Interviewer: The target is a tetratricopeptide repeat protein from Streptomyces: MPSQAELRRAAETGSPQALNQYGVRLRIDGRLEEAVEVLTPAAESGHQDATANLALTLLSLGRGEEAAVWFERNGPMGETMARRIRERPDDDDAPGSSGRPAH

The starting binder is a nanobody, numbered sequentially rather than by an antibody scheme: QVQLVESGGGLVQPGGSLRLSCVASGFNYRTTRILGMGWFRQAPGKEREGLSLITADGGGDTSYSDSVKGRFTISRDNAKNTVYLQMNSLKPEDTAVYYCVAATLVNDEFKRYWGQGTQVTVSS

Predicted complex (target, then binder):
């Protein structure tokens, strides 16, 4: 499993795949604003997983409308999530941003 | 190992119906949250087209592409880890390989899993 430093160095190449991997690691580590910075160029290039990860990170930061805009780029799944966000703008979570999976 | 297995494809006449099933297995639910499941299709010489999605929580919100809205219905059976696509009023242009997809978070990383596909052919 690559270290955070190895992921950061790979992301310096600008590869959308490497940016996505590093951004996800930053998100897991709770460094959400840094994750937004890293994920944004990958999402702008059209990398679908980076788009979803960016939207989830924005949602965790309370930036729901920005998250919804990014989700809309991610096909029918993203359109559904954008709608849920806008219908409940003060909800803490979209799917996947809160506690344990339901049993 | 994660598997999505489609079934229910086949040959049908125009105006007919088919019901596709997708059984999901192999997820580690301690680390994985399924956000939703859905269906894509790919006709010969065309790009893969998203058709429908049903969310895994919140009562099962659904989404449809305009090409199938009103004719196709997505549903799920959580007890069987199965999602369905009921396809009515089928047309020759619905001929395609139909793929099941699962959109997930695995340790907070967004990941998509795909089935192998099932052929649907609508022809006289």
């Amino acid at each position: 499993m690559p270290s955070q430093a190895e992921l950061r160095r790979a992301a310096e190449t600008g590869s959308p795949q490497a940016l996505n991997q590093y951004g996800v690691r930053l998100r897991i580590d709770g460094r959400l604003e840094e994750a937004v910075e890293v994920l944004t160029p990958a999402a702008e290039s059209g990398h679908q997983d980076a788009t979803a990860n960016l939207a989830l990170t924005l949602l965790s930061l309370g930036r729901g409308e920005e998250a919804a805009v990014w989700f809309e780029r991610n096909g029918p799944m993203g359109e559904t999530m954008a709608r849920r966000i806008r219908e409940r703008p003060d909800d803490d979570d979209a799917p996947g941003s809160s506690g344990r999976p339901a049993h | 190992q994660v598997q999505l297995v489609e079934s229910g494809g086949g040959l049908v006449q125009p105006g007919g119906s088919l019901r596709l099933s997708c059984v999901a297995s192999g997820f580690n639910y301690r680390t994985t949250r399924i956000l939703g499941m859905g269906w894509f299709r790919q006709a010969p010489g065309k790009e893969r087209e998203g058709l429908s999605l049903i969310t895994a929580d919140g009562g099962g919100d659904t989404s449809y592409s305009d090409s199938v809205k009103g004719r196709f219905t997505i549903s799920r059976d959580n007890a069987k880890n199965t999602v369905y696509l009921q396809m009515n009023s089928l047309k020759p242009e619905d001929t395609a390989v139909y793929y099941c997809v699962a959109a997930t978070l695995v340790n907070d990383e967004f990941k998509r899993y795909w089935g192998q596909g099932t052929q649907v052919t609508v022809s006289s």

What is the site like?

Designer: It is mostly helical, mixing nonpolar target residues such as A52, L56, P76 and M77 with polar N53 and charged R27, D49 and R84. Every structure and outcome here is computed, and none is measured. Each candidate is compared with the baseline, the best design so far. At first that is the starting nanobody, which has no reliable placement on the target.

Interviewer: Does D57V, in the binder's CDR2 loop, improve binding?

Designer: No, predicted binding worsens. Valine replaces an acid with a nonpolar branch, but neither version docks convincingly, so contacts cannot explain the loss.

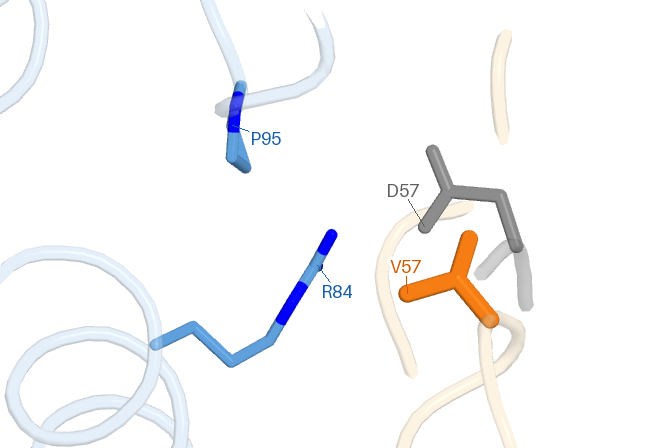
D57V with target R84 and P95, showing the old side chain in gray, the new one in orange and target residues in blue. These views use one predicted model apiece and draw its polar contacts as dashes; the text goes by what most predictions agree on, which may be fewer bonds.

Interviewer: Would A103N, in CDR3, be worth keeping?

Designer: No, modelled binding declines on this baseline. A methyl group gives way to a larger, polar side chain, again with no dependable pose to interpret.

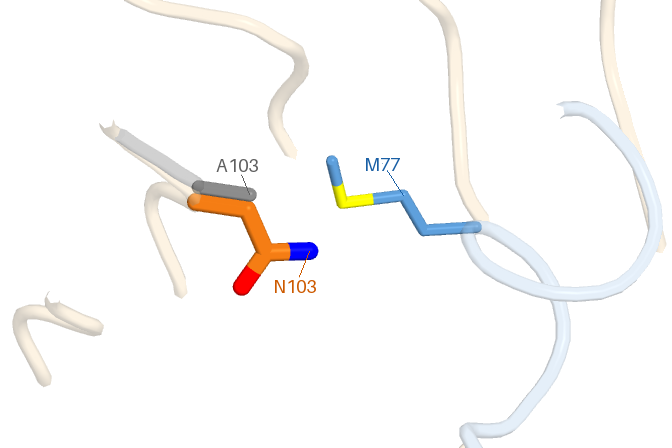
A103N with target M77.

Interviewer: My colleague thinks T32L in CDR1 with L53Q in CDR2 weakens binding. Is that true?

Designer: Yes, the prediction agrees. One position becomes greasier and the other more polar. The placement stays uncertain, and I cannot separate their effects.

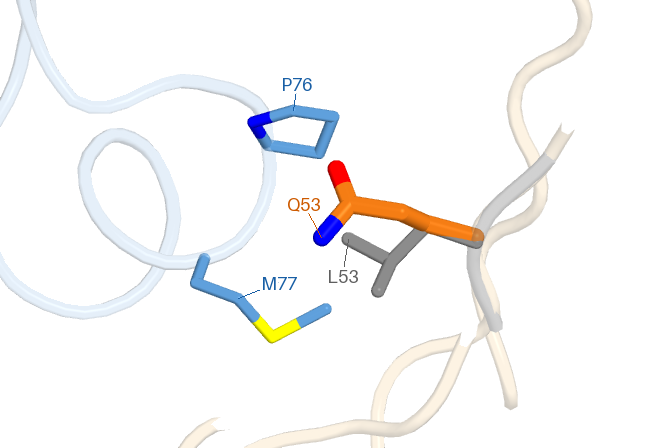
L53Q with target P76 and M77, the earlier binder laid onto the candidate's pose.

Interviewer: How's binding affected by R112S, in CDR3?

Designer: Very positively in the prediction, and this becomes the baseline. The binder now has a well-defined pose, with S112 hydrogen-bonding to target D49 through both backbone and side chain. Arginine might seem the natural partner for an aspartate, but my inference is that this spot needs something small enough to let the backbone approach.

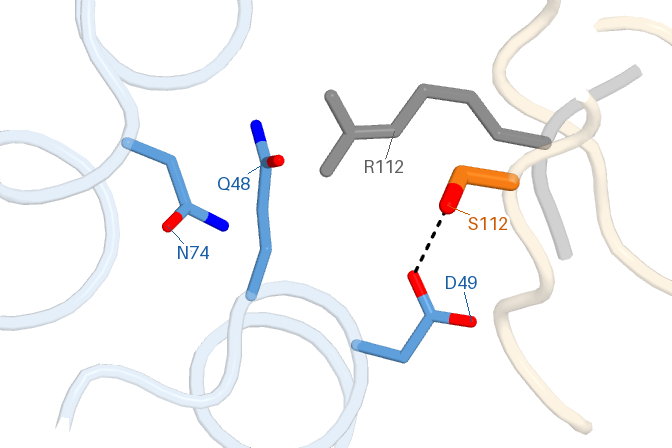
R112S with target Q48, D49 and N74.

Interviewer: Evaluate the effect of F110D, in the same loop, on affinity.

Designer: Predicted affinity drops sharply. The binder's F110 rests against target D49, A52 and M77, and makes a backbone hydrogen bond to N53. With aspartate, no reliable pose remains. It removes the ring and probably brings a repelling charge toward target D49.

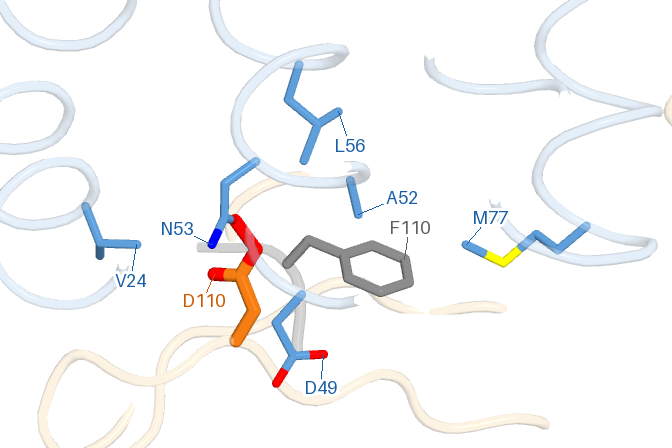
F110D with target D49, A52, N53 and M77.

Interviewer: Does F110L improve binding?

Designer: No, predicted binding is far worse, and the placement again becomes uncertain. Leucine is nonpolar too, so greasiness alone seems insufficient. The position may need the reach and flat face of an aromatic ring.

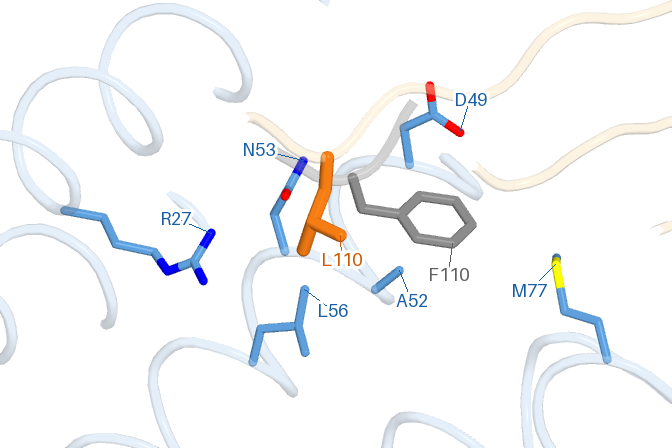
F110L laid onto the baseline's pose, with target D49, A52, N53 and M77.

Interviewer: If R33N in CDR1 and S112H were adopted together, would they be worth keeping?

Designer: No, computed binding declines steeply, and the candidate has no settled pose. The binder's R33 has no consistent target contact to lose, whereas S112 bonds to target D49. I suspect the bulkier histidine, though the pair does not isolate it.

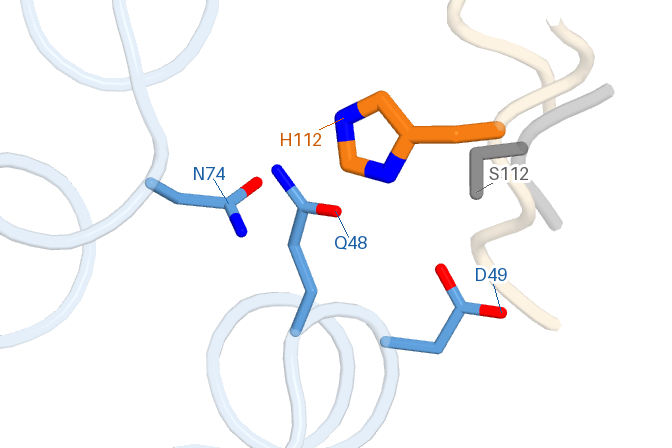
S112H with target Q48, D49 and N74.

Interviewer: My colleague expects N107L with F110Y, both in CDR3, to bind more poorly than the baseline. Does it?

Designer: No, it is predicted to bind more strongly, and both changes carry forward. The binder's N107 only grazes target I28, and leucine there finds no lasting partner. Y110 keeps the packing against target D49 and A52 and the backbone bond to N53, but not the M77 contact. A hydrogen bond from binder S63 to target T80 also goes. These contacts do not explain the gain, and neither change can take the credit alone.

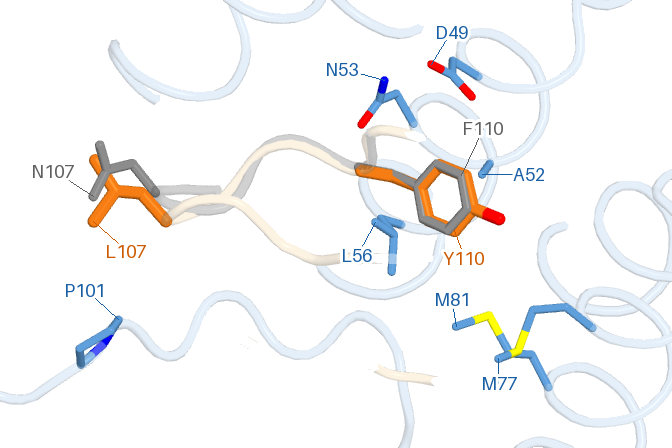
F110Y and N107L with target D49, A52, N53, L56 and M77.

Interviewer: How's binding affected by D61P, in CDR2?

Designer: Very negatively, as modelled. The binder's D61 forms a salt bridge with target R84, while proline merely brushes R83. The pose shifts: binder F40 gains target M77, binder T55 packs against and hydrogen-bonds to target R84, and binder L53 leaves target P76. Those gains apparently cannot offset the lost charge pair or proline's constraint on the backbone.

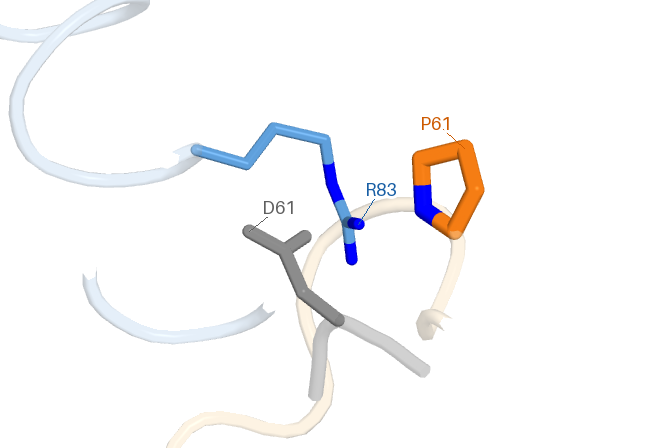
D61P with target R83, the earlier binder laid onto the candidate's pose.

Interviewer: Evaluate L53I together with T55D, both in CDR2.

Designer: Predicted affinity decreases. Isoleucine covers target P76 and M77 as leucine does, and binder position 55 only skims target T80 and R84 either way. Elsewhere, binder D61 loses its salt bridge to target R84, and the binder's positive R33 ends up near that same arginine. This less favorable arrangement of charges may be the cost, despite the added acid.

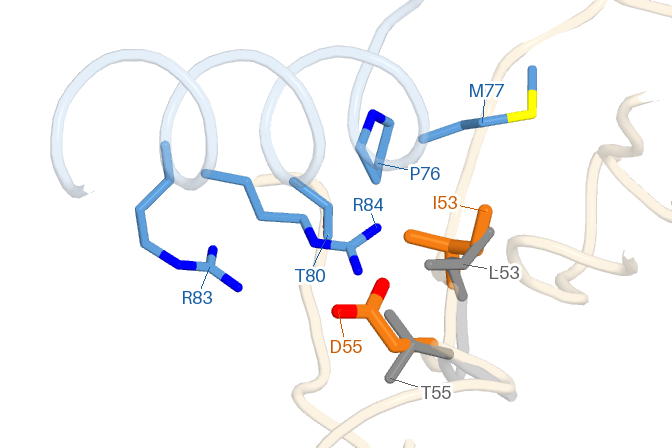
L53I and T55D with target P76, M77, T80 and R84.

Interviewer: Does A103N improve binding on the present baseline?

Designer: Yes, predicted binding improves, and the change is kept. Asparagine lies against target M77 as alanine does. Around it, binder Y110 gains target L56, and the binder's framework residue F40 moves from target Q48 to P76, so the benefit may be subtly better seating. The same change hurts the starting design, which suggests that its value depends on the rest of CDR3.

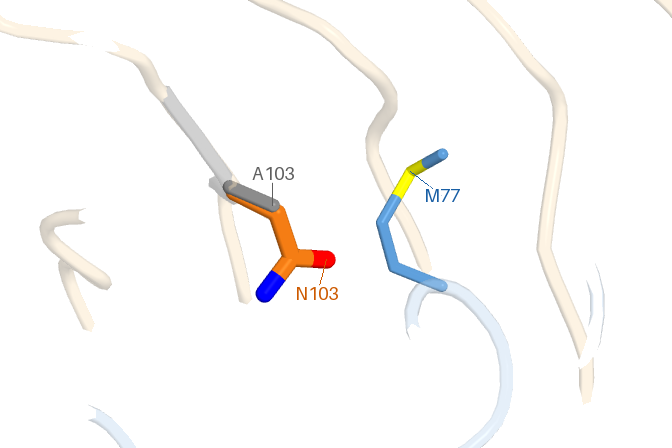
A103N on this baseline, with target M77.

Interviewer: Would G59A, in CDR2, be worth adopting?

Designer: Not especially; computed binding barely changes, so glycine stays. It has no persistent target contact, and alanine's methyl only just reaches target R84, probably too lightly to matter.

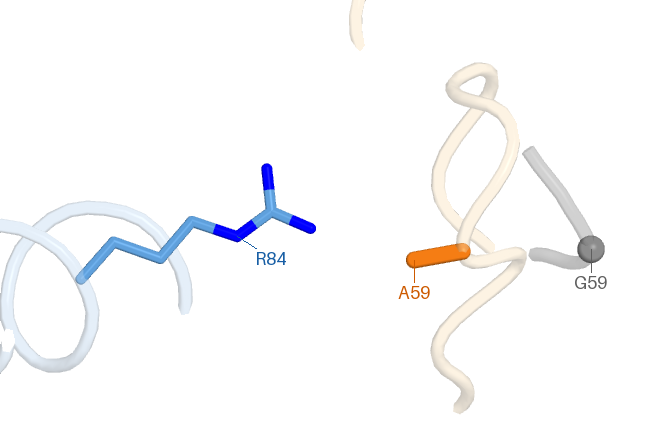
G59A with target R84.

Interviewer: My colleague thinks D108E, in CDR3, weakens binding. What is your view?

Designer: No, predicted binding is comparable, and the baseline keeps aspartate. Both acids hydrogen-bond to target R27 through their backbone, which would explain why a longer side chain makes little difference.

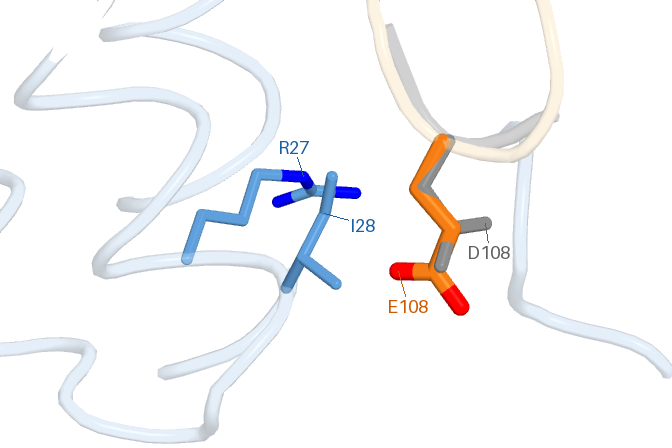
D108E with target R27 and I28.

Interviewer: How's binding affected by T55I with D57R, in CDR2?

Designer: Negatively, in the prediction. Binder position 55 trades its faint contact with target T80 and R84 for packing on M77. Binder D57 has a salt bridge to target R84, while arginine instead lies against H103 at the target's C-terminus. Reversing that charge plausibly costs more than the new packing returns, though the two changes are not separated.

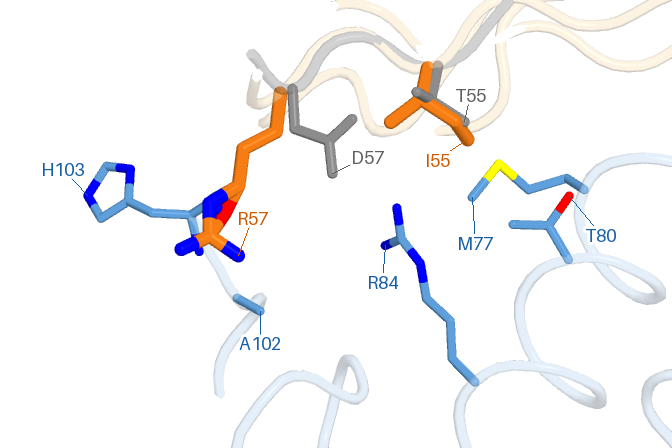
D57R and T55I with target M77, T80, R84 and H103.

Interviewer: Evaluate the effect of T55E combined with S112H.

Designer: Expected affinity falls a long way, and the binder no longer docks reliably. Its T55 has only marginal contact with target T80 and R84, while S112 supplies the hydrogen bonds to target D49. Both candidates carrying S112H fare badly, which fits a need for a small residue there, although each includes another change.

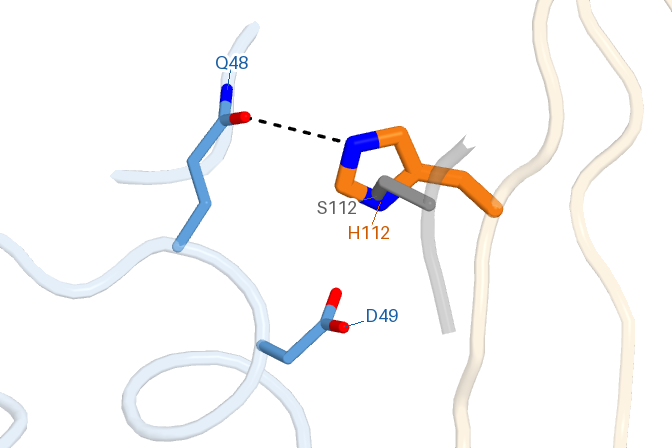
S112H with target Q48 and D49.

Interviewer: Does L35N, in CDR1, improve binding?

Designer: No, it makes predicted binding much worse. Leucine presses against target M77, whereas asparagine holds no stable contact. The binder shifts: its F40 and L53 leave target P76, and its N103 leaves target M77. Binder F40 picks up M77 instead, and binder D108 gains a salt bridge to target R27, without rescuing the result. I infer that leucine helps seat the binder on this nonpolar patch.

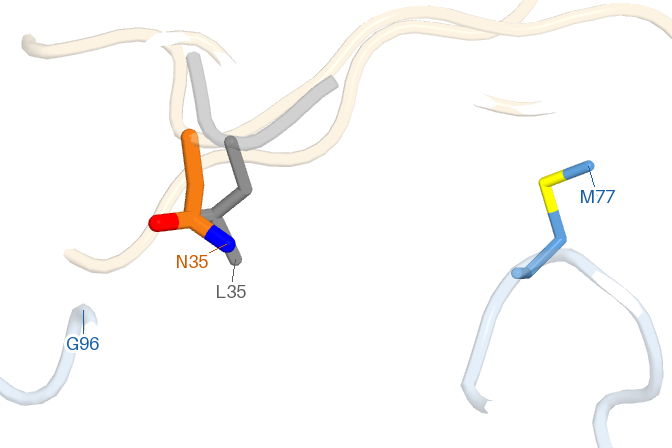
L35N with target M77 and G96.

Interviewer: If Y110R were adopted in CDR3, would it be worth keeping?

Designer: No, modelled binding declines severely. Tyrosine sits against target D49, A52 and L56, with its backbone bonded to N53, while arginine leaves no trustworthy pose. A possible charge pair with target D49 appears to be no substitute for the aromatic ring.

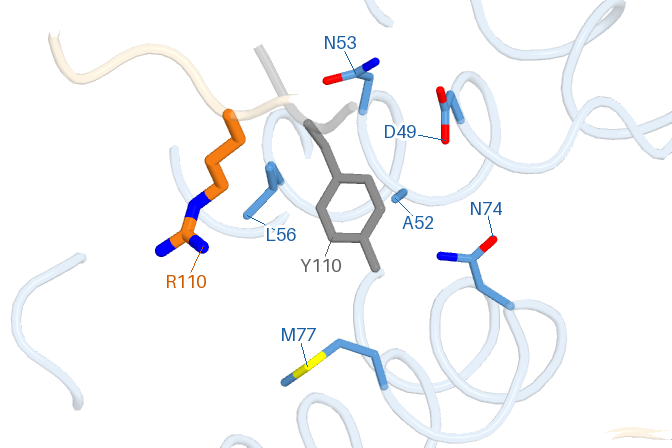
Y110R laid onto the baseline's pose, with target D49, A52, N53 and L56.

Interviewer: Which design comes out best overall?

Designer: The one carrying R112S, N107L, F110Y and A103N. It is predicted to bind far better than the start, with a confidently modelled interface. Its sequence is: QVQLVESGGGLVQPGGSLRLSCVASGFNYRTTRILGMGWFRQAPGKEREGLSLITADGGGDTSYSDSVKGRFTISRDNAKNTVYLQMNSLKPEDTAVYYCVANTLVLDEYKSYWGQGTQVTVSS

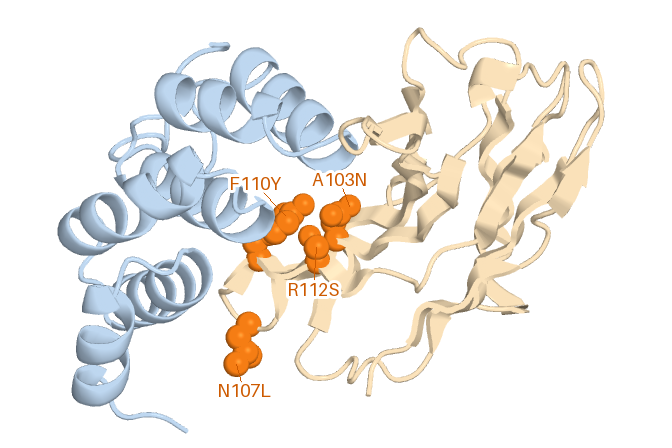
The whole final complex, with the target pale blue, the binder pale orange and the side chains that differ from the start as orange spheres.

Interviewer: What does this target want from a binder?

Designer: The predictions favor a CDR3 that fits closely around target D49, with a small hydrogen-bonding serine at binder position 112 and an aromatic ring at 110, whose backbone bonds to target N53. Nearby, binder E109 rests on target V24, and either acid at binder 108 supplies the backbone bond to target R27.

They also favor nonpolar cover for target P76 and M77 from binder L35, F40 and L53, joined by N103 in the context of the other CDR3 changes. Target R84 is best met by the acids at binder 57 and 61.

They argue against a non-aromatic residue at binder 110, a polar replacement for L35 and proline at 61, and probably against bulk at 112 or positive charge near target R84. New contacts elsewhere do not appear to repay the loss of these central ones.